A nanobody against a Trm112 family protein

The target, a Trm112 family protein from Nitrosopumilus sp.: MKKKMMEILVCPIDKHFPLEIFESNSKKDLVIEGALYCSECSRFYPILEEIPILLPDELRDKKQDLAFLENNKKILPEKIVNNALPWHL

The starting nanobody: QVQLQESGGGLEQAGDSLRLSCAASGLTDSIKSLGWFRQAPGKEREFVAYILGSRGRTYYTNSVKGRFTISRDNAKNTVYLQMNSLKPEDTAVYYCARLKYPFLMLEEGAFAYWGQGTQVTVSS

Here is the predicted structure of the unmutated complex.
């Protein structure tokens, strides 16, 4: 994800803007892996292979999301790893 | 110029299986991310399934989880939708689609490339 995309991305649930970004793997202005976070609803959205996954809860995959959190727990903040919606570790 | 062509639609009975194909042409790189939407008569187009990235992460709408499987063949630039345990409510025109922007969202405006559609009809 190009960091410039943060200027247009909103929470798919409540349309909150701006989202917070947390980078796990990035090159300059390109985020390869990381998370977006909505401070209004406390949801996180993974960034995988440069693509943010901005899906509503019913289309999320719990196994994939928990594996993402497990793989990124040393870098992502506790509010995402341990407390975020729709699920956490 | 990217072009998407669906095939494999038809008339099936409830409980039967069907495999749809989406062939992509005009790509300058390998197919990485494609998905399926469907539109039943008198309804809005809805998300069905999406395959994303080189790792092939998959996403499904709840009504098809466990019954439908999205897969791809990068050598043929083709994505498949295996539809098992078909139900009459699966009757729709199925569209292949590719993202317009480098983010996955459900809105149709997030998709720039659409196929012409293939009809799937499931009788009870």
């Amino acid at each position: 994800m190009k960091k410039k995309m943060m200027e247009i991305l909103v929470c798919p649930i409540d349309k909150h803007f701006p989202l917070e970004i947390f980078e796990s793997n990035s090159k300059k202005d390109l985020v390869i892996e990381g998370a977006l976070y909505c401070s209004e609803c406390s949801r996180f959205y993974p960034i995988l292979e440069e693509i943010p996954i901005l899906l509503p809860d019913e289309l999320r995959d719990k196994k994939q999301d928990l594996a993402f959190l497990e793989n990124n727990k040393k870098i992502l903040p506790e509010k995402i790893v341990n407390n975020a919606l729709p699920w956490h570790l | 110029q990217v072009q998407l062509q669906e095939s494999g639609g038809g008339l099936e009975q409830a409980g039967d299986s069907l495999r749809l194909s989406c062939a992509a042409s005009g790509l300058t790189d390998s197919i990485k991310s494609l998905g399926w939407f469907r539109q039943a008569p008198g309804k809005e187009r809805e998300f069905v399934a999406y395959i994303l990235g080189s790792r092939g992460r998959t996403y499904y709408t709840n009504s098809v989880k466990g019954r439908f499987t999205i897969s791809r063949d990068n050598a043929k630039n083709t994505v498949y939708l295996q539809m098992n345990s078909l139900k009459p409510e699966d009757t729709a025109v199925y569209y292949c689609a590719r993202l317009k922007y480098p983010f996955l969202m459900l809105e149709e405006g997030a998709f720039a490339y659409w196929g012409q559609g293939t009809q799937v009809t499931v009788s009870s």

The site centres on a target loop from L48 to P56, acidic at E49 and E50 and hydrophobic from I51 onward, flanked by M5, L9, E58, L59 and Q64. The binder's CDR2 lies along the acidic end, while CDR3 pairs its backbone with the hydrophobic stretch. Numbering is sequential along each chain, with no antibody scheme. All structures and binding outcomes here are computed, and none is measured. Each variant is built on, and compared with, the best design so far, which I call the template.

We begin in CDR2 with T58S, at a threonine whose backbone hydrogen-bonds to target Q64. The variant is predicted to bind on par with the template. Serine keeps that bond, so the methyl group seems dispensable, although binder K65 loses its hydrogen bond to the backbone of target E58.

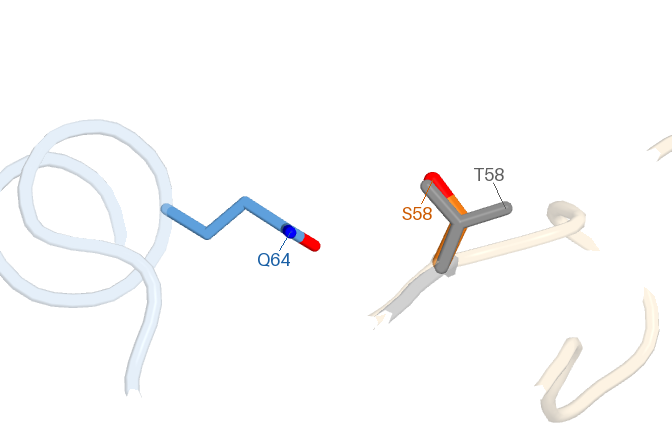
T58S beside target Q64, with the old side chain gray, the new one orange and target residues blue. Only one of the repeated predictions is pictured each time, with dashes for its possible hydrogen bonds; the text counts only contacts that most of the models share.

G53R replaces a CDR2 glycine that only grazes target E49. Here the substitution keeps predicted binding steady. Arginine forms a salt bridge with target E50, perhaps worth little because water competes for both charges.

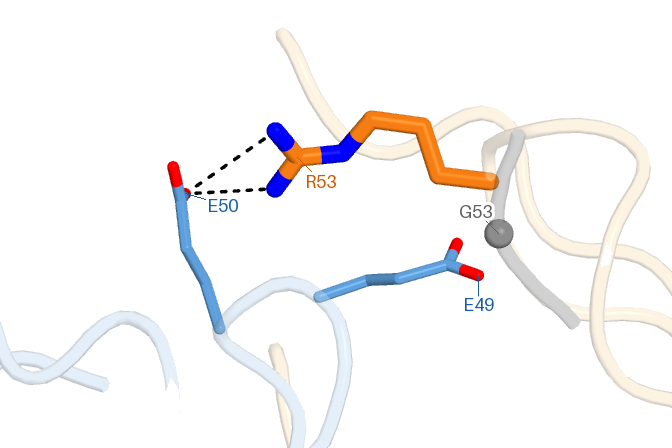
G53R with target E49 and E50.

R55N alters a CDR2 arginine that meets target E49 through a backbone hydrogen bond. With asparagine installed, the binder is expected to be equivalent. N55 also hydrogen-bonds to that glutamate, so a neutral polar residue apparently serves as well.

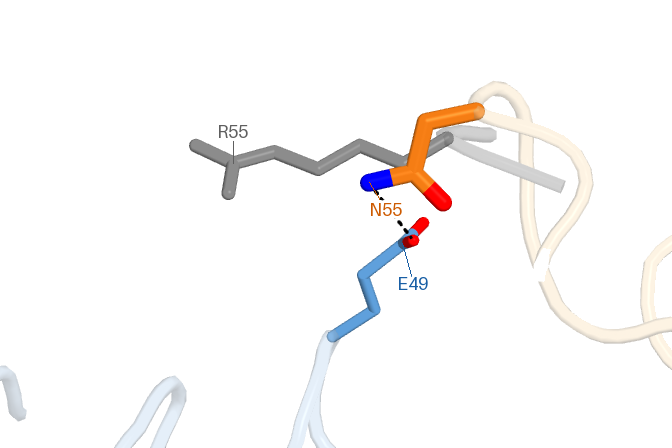
R55N with target E49.

G53H returns to the glycine at the edge of target E49. Against the template, it likely ties on predicted binding. H53 gains a backbone hydrogen bond to E49 and binder L52 reaches target L48, without evident benefit.

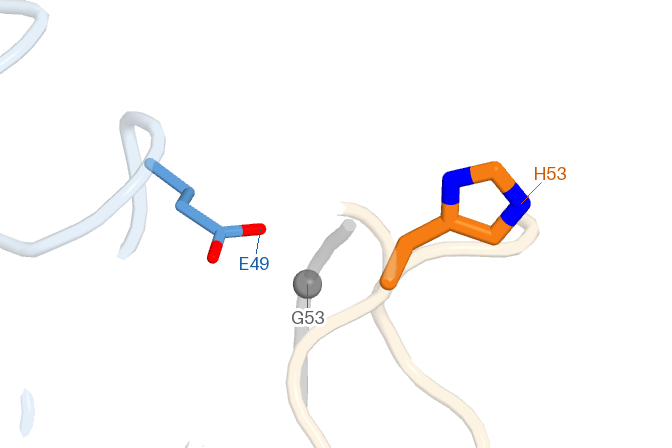
G53H with target E49.

S54R removes a CDR2 serine that hydrogen-bonds to target E49 through both backbone and side chain. This variant is predicted to bind more strongly and becomes the template. Only the backbone bond survives, while neighbouring R55 now packs against the glutamate. Positive charge may suit this acidic patch, but no salt bridge appears, so that explanation is tentative.

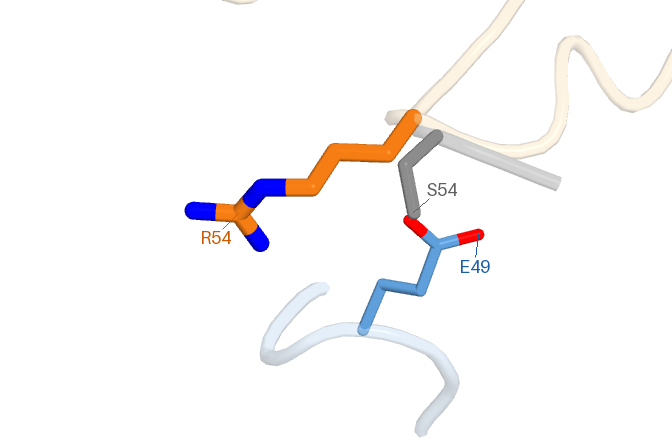
S54R with target E49.

Y101F takes the hydroxyl off a CDR3 tyrosine with no persistent target contact. The substitution leaves predicted binding unchanged. Phenylalanine makes no lasting contact either, so the hydroxyl probably has no role at the interface.

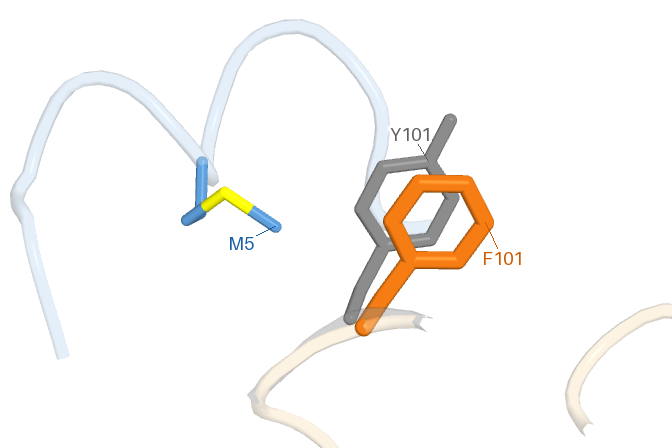
Y101F with target M5.

L99R and L106V come together in CDR3, where L99 has no stable contact and L106 rests on target L55 and L59. With both installed, the binder is predicted to be far superior, and both pass into the template. R99 packs against target I51, and V106 sits on target P56 and L59. Arginine's long stem may extend the hydrophobic contact, and valine may fit its patch more neatly, but neither is tested alone, so the credit cannot be divided.

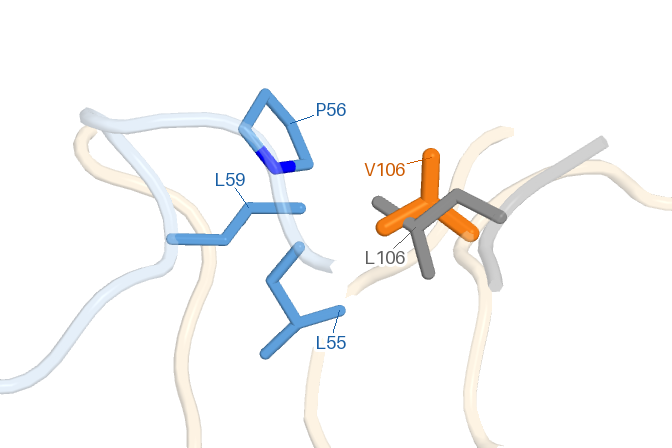
L106V with target L55, P56 and L59.

R57Y changes a CDR2 arginine lying against target L48. Against the template, it likely wins on predicted binding, and it is carried forward. Tyrosine keeps L48 and adds target E49 and Q64, though binder M105 leaves target L54. A broad, flat ring plausibly covers this surface better than a flexible chain.

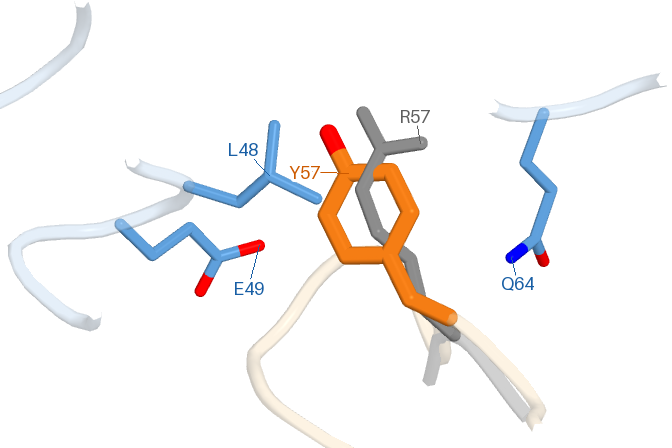
R57Y with target L48, E49 and Q64.

Y59G strips away a CDR2 ring that packs against target I53, L55 and D61. The variant is expected to bind far more weakly than the template. Glycine merely brushes target L59. Binder Y57 trades target E49 for I53 and a hydrogen bond to D65, but that apparently cannot make up for the lost hydrophobic cover.

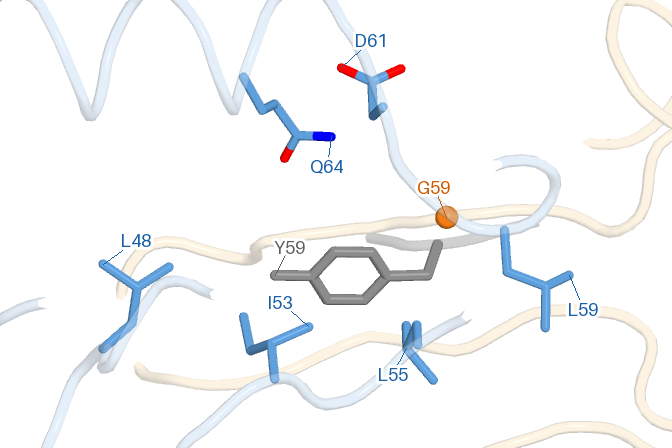
Y59G with target residues including I53, L55, L59 and D61.

L52Y enlarges a CDR2 leucine resting on target I51 and I53. Here modelled binding holds steady, and leucine stays. Tyrosine keeps both contacts, adds target L48 and E49, and hydrogen-bonds to their backbones. Burying a hydroxyl may cost about as much as those bonds return.

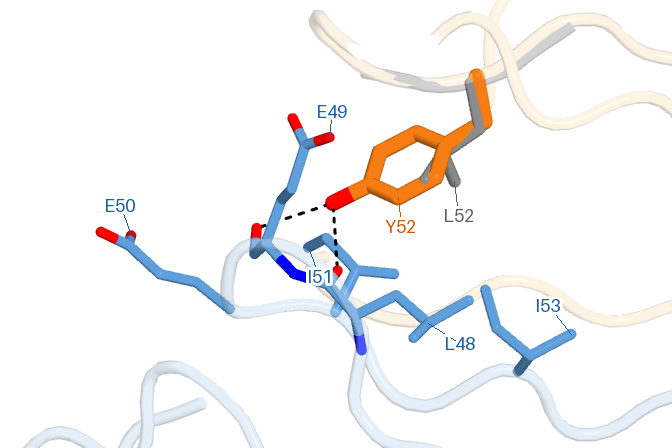
L52Y with target L48, E49, E50, I51 and I53.

Y57D puts an acid in place of the ring spanning target L48, E49 and Q64. With aspartate installed, the binder is predicted to be inferior. D57 packs only against Q64 and brings its negative charge close to E49, so lost surface and repulsion probably both contribute.

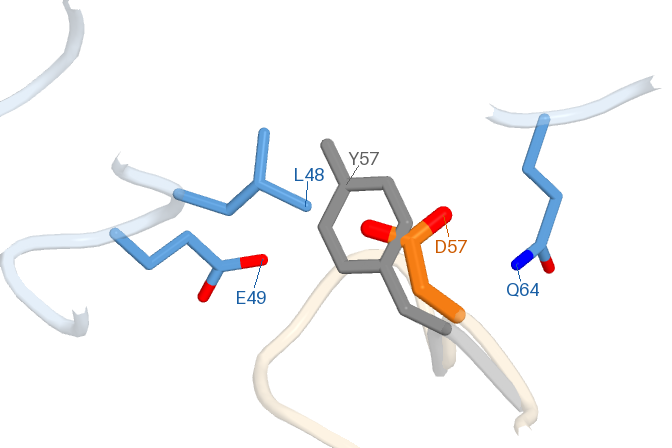
Y57D with target L48, E49 and Q64.

Y59F removes the hydroxyl from the tyrosine on target I53, L55 and D61. Against the template, it is a likely tie in predicted binding. Phenylalanine gives up D61 but holds I53 and L55, suggesting that the ring on those hydrophobic side chains is what matters.

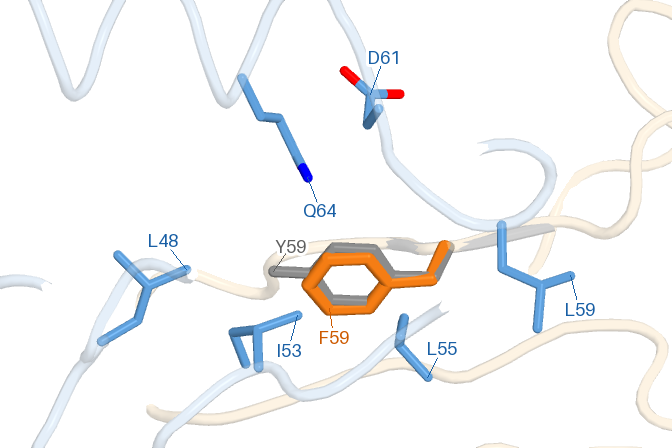
Y59F with target residues including I53, L55 and D61.

L52Y now returns together with Y59I, changing two residues that share target I53, with L52 also on target I51 and Y59 on target L55 and D61. The variant is predicted to bind more weakly than the template. Y52 keeps only I53 and I59 only L55, while binder T58, N62 and K65 lose contacts with target Q64 and E58. Since L52Y alone is neutral, suspicion falls on the missing ring at 59, though the combination itself could be responsible.

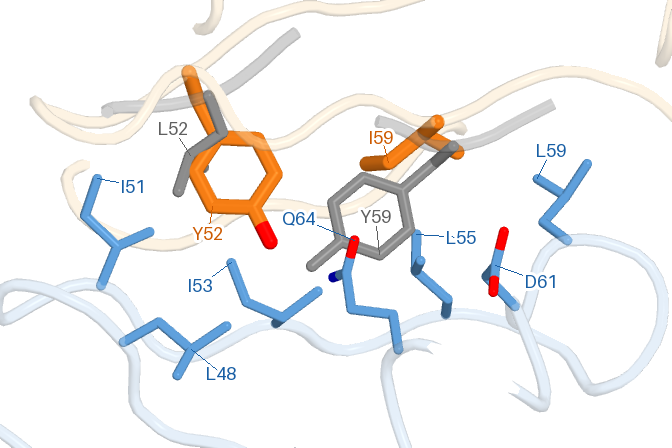
L52Y and Y59I with target residues including I51, I53, L55 and D61.

P102F replaces a CDR3 proline packed against target M5. Here the substitution lowers predicted binding. Phenylalanine skims target M5, E50, I51 and P52 without settling on any. Proline may fit better, or it may brace the loop just ahead of F103 and L104.

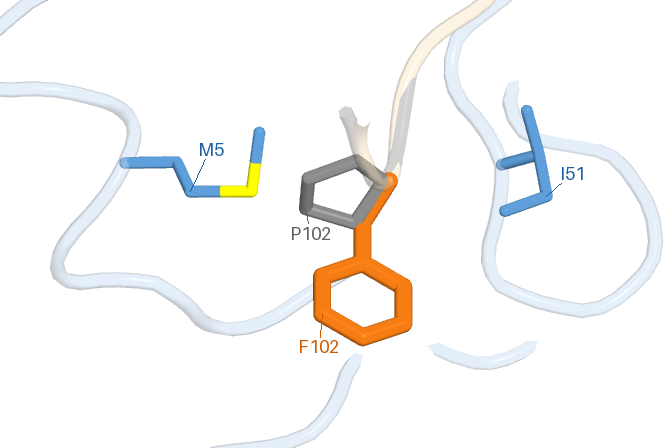
P102F with target M5 and I51.

G53S adds a small polar side chain to the glycine that grazes target E49. With serine installed, the binder is predicted to be far inferior. Yet S53 hydrogen-bonds to E49 and binder L52 gains target L48, so the contacts do not explain the drop. Arginine and histidine are tolerated here on the starting template, which argues against a simple need for glycine, although the surrounding residues have since changed.

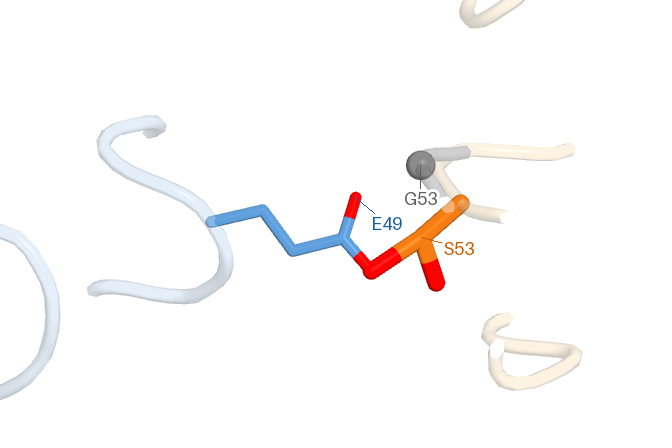
G53S with target E49.

L104E changes the CDR3 leucine that pairs backbone to backbone with target P52 and L54 and packs against target I53 and L55. Against the template, it likely loses by a wide margin in predicted binding. Glutamate holds no lasting contact, and binder M105 and V106 take up some of the vacated surface. A charge is probably too costly to bury here, and the backbone pairing goes with it.

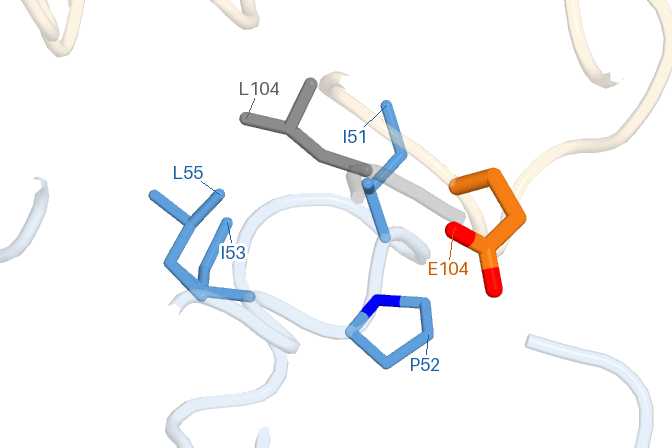
L104E with target I51, P52, I53 and L55.

The best design overall carries S54R, R57Y, L99R and L106V. It is predicted to bind far better than the starting nanobody, with a confidently modelled interface.

Its sequence: QVQLQESGGGLEQAGDSLRLSCAASGLTDSIKSLGWFRQAPGKEREFVAYILGRRGYTYYTNSVKGRFTISRDNAKNTVYLQMNSLKPEDTAVYYCARRKYPFLMVEEGAFAYWGQGTQVTVSS

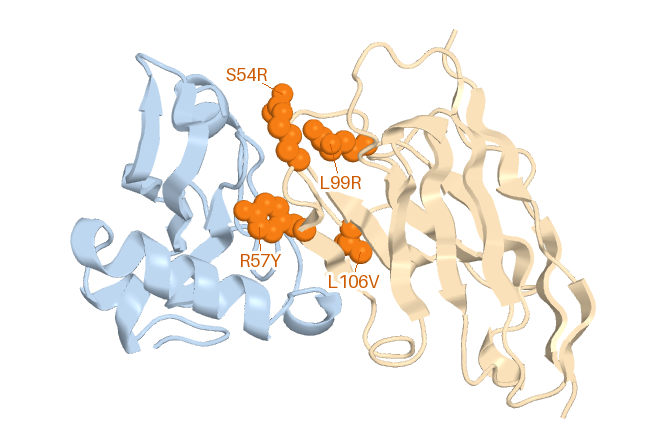
The final complex, with the target pale blue, the binder pale orange and side chains that differ from the start as orange spheres.

The predictions favor a binder that covers the target's hydrophobic stretch from I51 to P56. Binder positions 104 and 59 carry that contact: leucine at 104, with its backbone pairing intact, and an aromatic ring at 59, either tyrosine or phenylalanine. Beside them, proline is preferred at 102, and F103, never varied, lies on target M5, L9, P52 and L54. R99 and V106 are favored as a pair. At the acidic end, the models prefer arginine at binder 54 and tyrosine at 57, while 52, 55, 58 and 101 tolerate the single alternatives tried. They disfavor acids at 57 and 104, loss of the ring at 59, phenylalanine at 102 and serine at 53, and an extra hydrogen bond or salt bridge does not by itself improve predicted binding.